# Fitting a nanobody to a BLUF domain

A tyrosine lies on a beta strand of the target, a BLUF domain-containing protein from Alphaproteobacteria, offering both a ring to pack against and a hydroxyl for hydrogen bonding. Our starting nanobody covers it and reaches across to a neighboring helix. Every structure and outcome here is computed, so real binding may differ.

Target: MLNYIIYYSFSRSEVSSIELEGILRKARDWNQAHEITGLLIYRFNKMFKRGNFLQIIEGPKNSILLAWERISADPRHHTITVLEDGNFVERNFSAWSMGLKNLDTEMLREVPGFININNDHFWSNPNNLKPTALELLRNFYDMG

Starting nanobody: EVQLVESGGGLVQAGGSLRLSCVASGITISKQMMAWYRQPPGNERDWVATIFRSLTFYADSVKGRFTVSRDNAKNTLYLQMNSLEPEDTATYYCWDFFTNIWGQGTLVTVSS

Predicted complex (target, then binder):
């Protein structure tokens, strides 16, 4: 039995490519060590110069509780809202990955754990996601 | 200029119902992630409900009693509040995720 959490938040400031690489590398290492898989999407709003996070994480109950403690205390974001939590029978994700919207991803393309979620192949092959979770992630990615 | 204006608050007896409205201008709400929050007297703002296209989410304290919806033709977000309890007393705010703009709030007072 796997626990999951889906939440969204605002970044506290504009997040540079260097900062995003740091988030990706540190979160991937920590999540791998704690058997956490999932997807973090960072979406930049060019009009308002502000970013938003949406994340789903899945894993053992104790790992998810520890991860939530880290996420809730992280000063890089605010207005953190849990949209859904619960249980999965089996994993929806093979690893923990990070995707970006409305930013140049060229510098991150070779960083382990980065995925190009602009690719229609990613969205057309949703074998392991609940329909609601996939719809939420897609809606968040496609939001204006 | 983006503006959100709440209305429909007032005094209601416990067990009663109210429908709050949030009229938006300067944005088209049909594509937005929007939410209701409330601030009880002397407390912090608490999340109440979120709507995002066809998806809706609710705080545990309001599930089954409150319903968030919208009318795209009127560019208006609604919160239908049923089975109201004194702890629902708060100023209710509507919020647009994309712009991070809040309305001015509308006061709901639930008497016992």

That tyrosine is the target's Tyr8. Numbering runs sequentially along each chain, not by an antibody scheme. Each variant is built on, and compared with, the best design so far: the working design.

## The strands and the helix beside them

Q: What does T50A do in CDR2?

A: It makes a poorer predicted binder. The binder's Thr50 packs against the target's Leu83, and with alanine the model finds no reliable pose. Losing both the methyl and the hydroxyl probably leaves a gap.

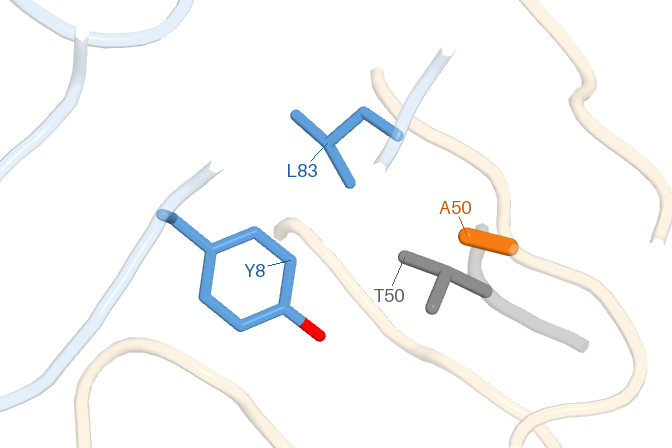
T50A beside target Tyr8 and Leu83, with the old side chain gray, the new one orange and target residues blue. Only one of the repeated predictions is pictured each time, with dashes for its possible hydrogen bonds; some don't hold up in repeat predictions, and the text doesn't count them.

Q: How does F97E fare in CDR3?

A: Predicted binding is poorer. The binder's Phe97 nestles among the target's Tyr8, Asn52, Phe140 and Met143, whereas the glutamate variant has no dependable placement. This largely nonpolar pocket likely compensates poorly for burying a charge.

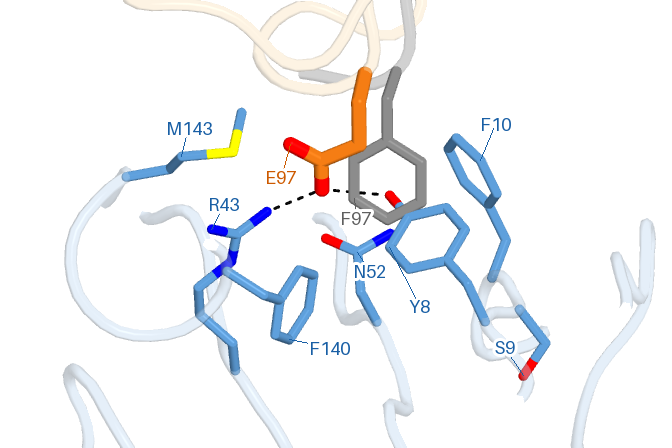
F97E with target residues including Tyr8, Asn52, Phe140 and Met143.

Q: What about F52Y in CDR2?

A: This is a poorer predicted binder. The binder's Phe52 lies against the target's Leu136, Asn139, Phe140 and Met143, at and just beyond the helix. Tyrosine adds only a hydroxyl, yet the pose becomes uncertain, suggesting little room for a polar tip.

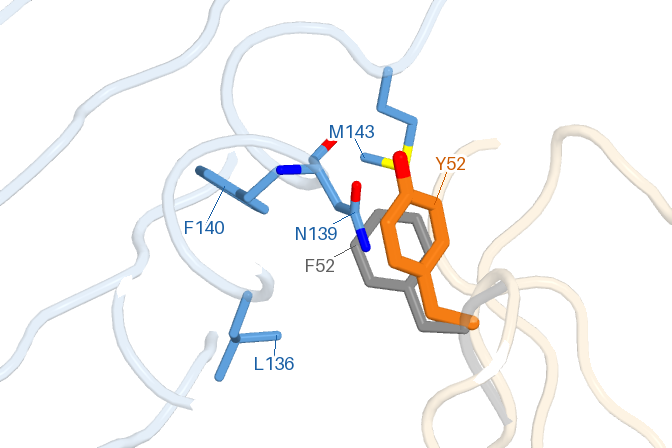
F52Y laid onto the earlier design's pose, with target Leu136, Asn139, Phe140 and Met143.

Q: What happens with N100L in CDR3?

A: Predicted binding is about the same, and Asn100 stays. Leucine keeps asparagine's contact with the target's Phe10 and also reaches its Arg50, but the extra packing brings no evident benefit.

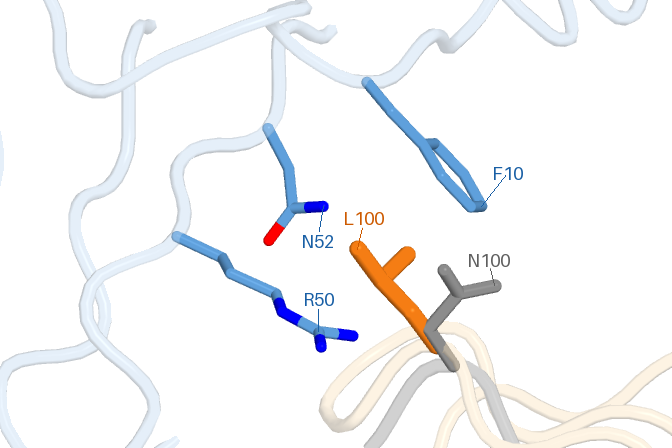
N100L near target Phe10, Arg50 and Asn52.

Q: And F52Y in CDR2 with F97T and F98Y in CDR3?

A: The result is a poorer predicted binder, with no trustworthy pose. Besides altering Phe52, it removes the Phe97 ring from its pocket and changes Phe98, whose backbone hydrogen-bonds to the target's Asn45. F52Y is unfavorable alone, so the other mutations cannot be judged separately.

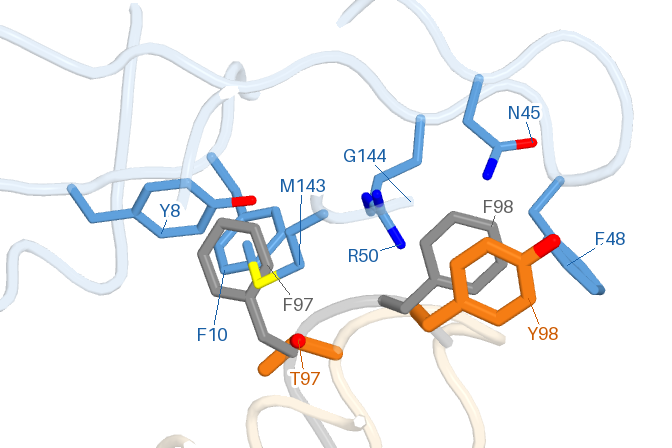
F98Y and F97T with target residues including Tyr8, Phe10, Asn45 and Met143.

## Along the helix and around the rim

Q: What comes of Q32S in CDR1 with R53I and T56I in CDR2?

A: This is a better predicted binder and becomes the working design. Ile53 keeps arginine's packing on the target's Asn139 but loses its hydrogen bond. Ser32 grazes the target's Met143, where glutamine had no lasting contact, and position 56 has no stable contact before or after. The hydrogen bond looks dispensable, though no single mutation can take the credit.

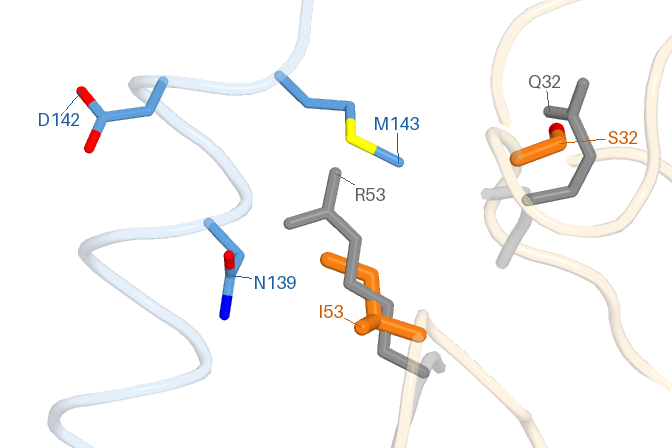
R53I and Q32S near target Asn139, Asp142 and Met143.

Q: How does F52Y behave in this new background?

A: It gives a far poorer predicted binder. Phe52 still sits against the target's Leu136, Asn139, Phe140 and Met143, and tyrosine again leaves the placement unresolved. The hydroxyl itself seems to be the problem.

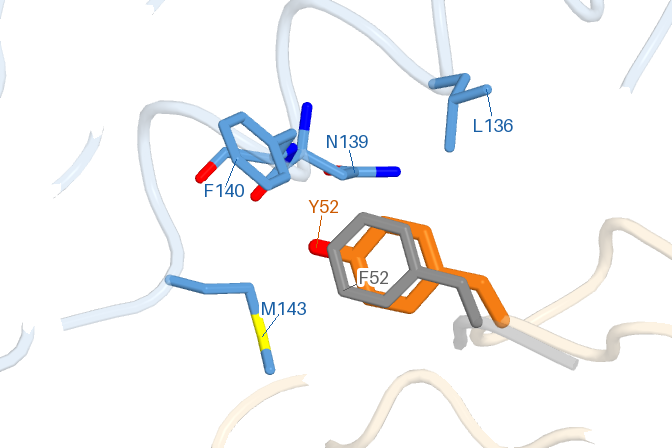
F52Y with target Leu136, Asn139, Phe140 and Met143.

Q: What do S32E, I53K and T99Q, one in each CDR, do together?

A: Predicted binding is poorer. Glu32 loses serine's light touch on the target's Met143, while Lys53 still packs on its Asn139. Gln99 only brushes the target's Asn45 and Phe48, where threonine packed against Phe48. Looser packing may contribute, but the effects cannot be separated.

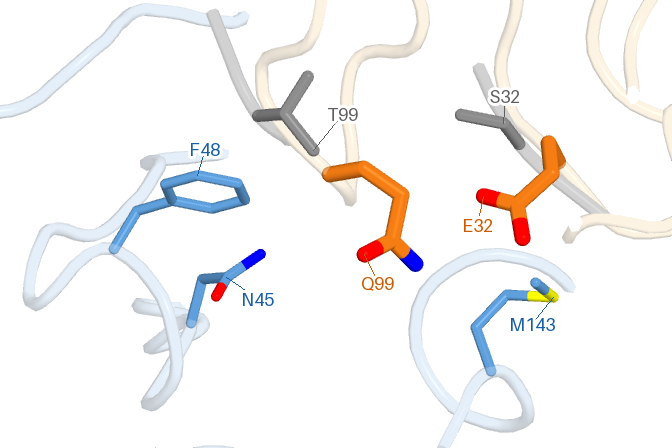
T99Q and S32E near target Asn45, Phe48 and Met143.

Q: How about L55R in CDR2?

A: The variant is a poorer predicted binder. The binder's Leu55 rests on the target's helix at Thr132, Glu135 and Leu136, while arginine merely skims the target's Glu84 and Thr132. Despite the nearby acids, compact nonpolar packing appears more useful than a positive charge.

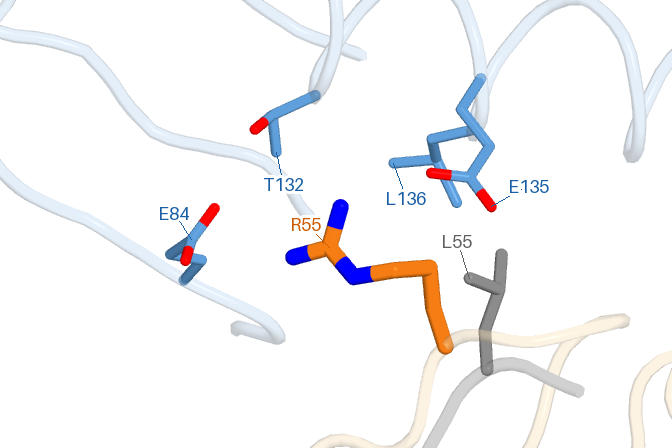
L55R with target Glu84, Thr132, Glu135 and Leu136.

Q: What follows from S54D and F57Y in CDR2 with T99V in CDR3?

A: A far poorer predicted binder results, lacking a credible pose. Beforehand, Ser54 grazes the target's Glu135, Phe57 packs on its Leu83, and Thr99 on its Phe48. Repulsion between Asp54 and Glu135 is plausible, but this variant does not isolate it.

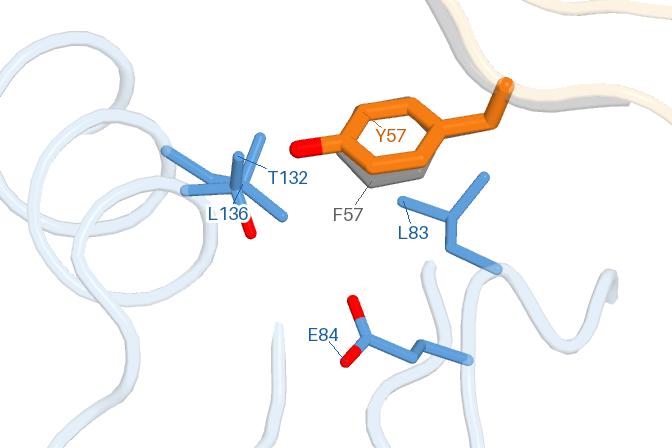
F57Y laid onto the earlier design's pose, with target Leu83, Glu84, Thr132 and Leu136.

Q: And F57Y with the CDR3 mutations T99N and N100D?

A: Predicted binding is essentially unchanged, so the working design stays. Tyr57 keeps the target's Leu83 and adds its Leu136. Asn99 retains the target's Phe48 and hydrogen-bonds to its Asn45. Asp100 stays on the target's Phe10 and forms a salt bridge with its Arg50, while the binder's Phe97 also reaches Phe10.

The new polar bonds may only repay the cost of shedding water. Tyr57 is tolerated here, pointing toward S54D or T99V in the previous variant.

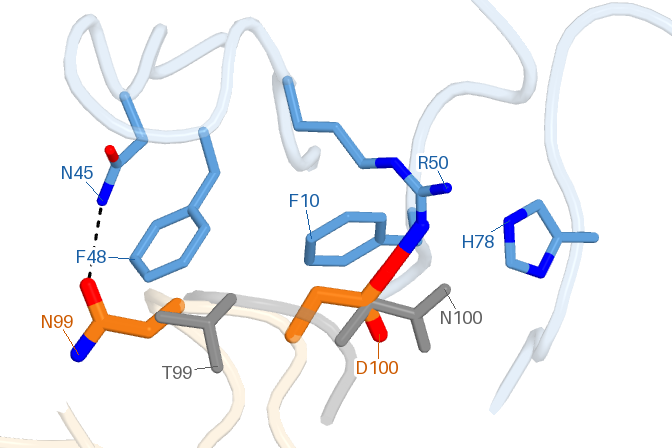
N100D and T99N with target Phe10, Asn45, Phe48, Arg50 and His78.

## Around Tyr8, Met143 and Asn139

Q: What does T50S do in CDR2?

A: Serine makes a far poorer predicted binder. The binder's Thr50 now hydrogen-bonds to the target's Tyr8 and packs against Tyr8 and Leu83. Serine keeps a hydroxyl, yet no convincing pose emerges. Together with the alanine result, this suggests that threonine's branched shape fills space and orients its hydroxyl.

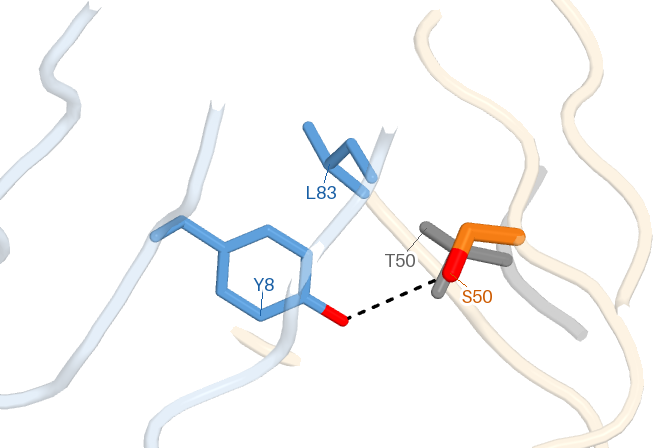
T50S beside target Tyr8 and Leu83.

Q: How does K31N fare in CDR1?

A: It yields a better predicted binder and is carried forward. Lysine and asparagine both make only glancing contact with the target's Met143, so the contacts do not explain the gain.

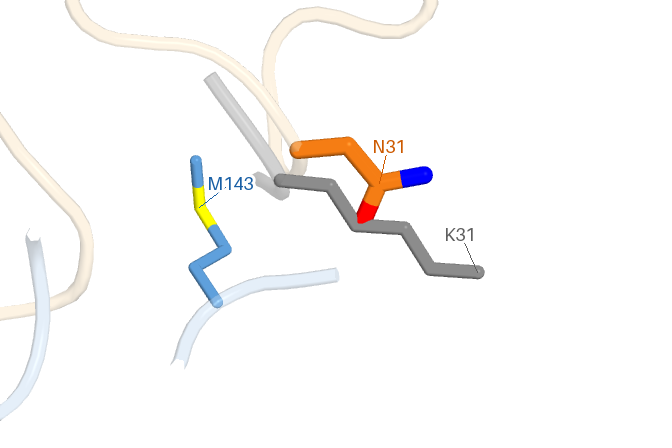
K31N near target Met143.

Q: What about T50N and F52M in CDR2 with F97W in CDR3?

A: Predicted binding is far poorer, and the model cannot settle on a pose. The mutations disturb Thr50's bond to the target's Tyr8, Phe52's helix packing, and Phe97's fit against the target's Tyr8, Ser9, Asn52 and Phe140. Methionine lacks a flat ring and tryptophan needs more room, but any of the three could be responsible.

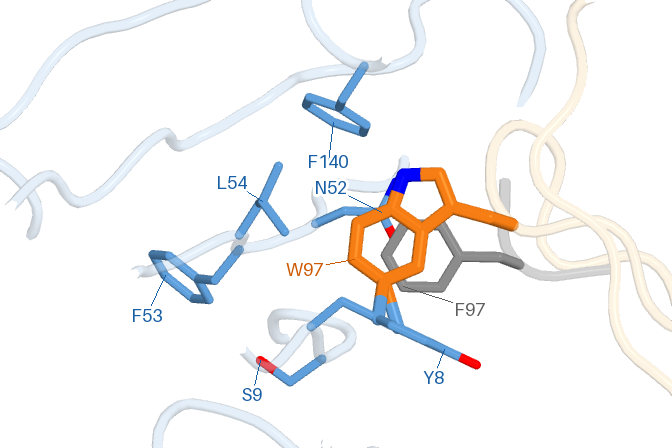
F97W with target Tyr8, Ser9, Asn52, Phe53, Leu54 and Phe140.

Q: What happens with I53L in CDR2?

A: Leucine gives a better predicted binder and joins the working design. Both isomers pack on the target's Asn139. Leucine branches farther from the backbone and may suit the loop better, though the contacts show no difference.

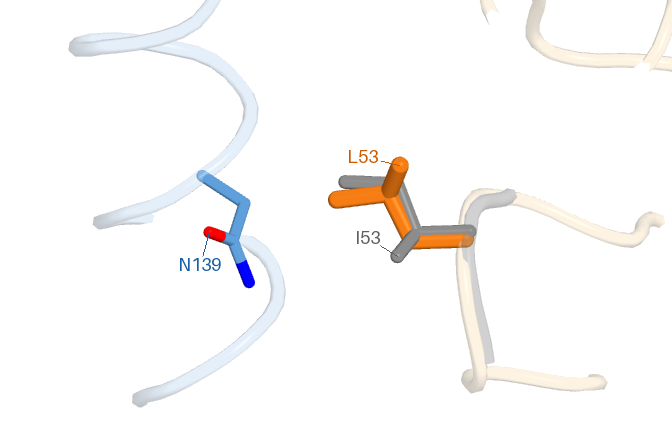
I53L against target Asn139.

## What this target wants

The best design overall carries K31N, Q32S, R53L and T56I. It is a far better predicted binder than the start, with moderate confidence in its modelled interface.

Final nanobody: EVQLVESGGGLVQAGGSLRLSCVASGITISNSMMAWYRQPPGNERDWVATIFLSLIFYADSVKGRFTVSRDNAKNTLYLQMNSLEPEDTATYYCWDFFTNIWGQGTLVTVSS

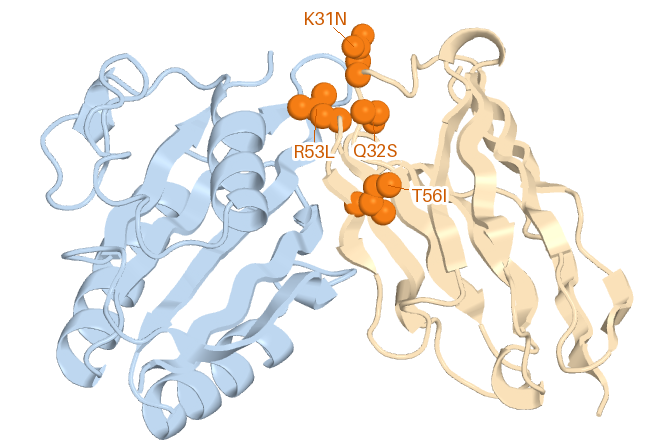
The final complex, with the target pale blue, the binder pale orange and side chains that differ from the start as orange spheres.

The predictions favor a closely fitted, mostly nonpolar core. On the binder, that means threonine at 50 against the target's Tyr8, phenylalanine at 97 between its Tyr8 and Phe140, and phenylalanine at 52 and leucine at 55 along its helix. The binder's Met33, Tyr37, Trp47 and Trp95, never varied, cover the strands around the target's Tyr8 and Thr81.

At the rim, the predictions favor leucine at binder position 53 and asparagine at 31. Positions 57, 99 and 100 tolerate some polar replacements without a net gain. The modelled results argue against shrinking Thr50, adding a hydroxyl to Phe52, or replacing Phe97 with glutamate or Leu55 with arginine.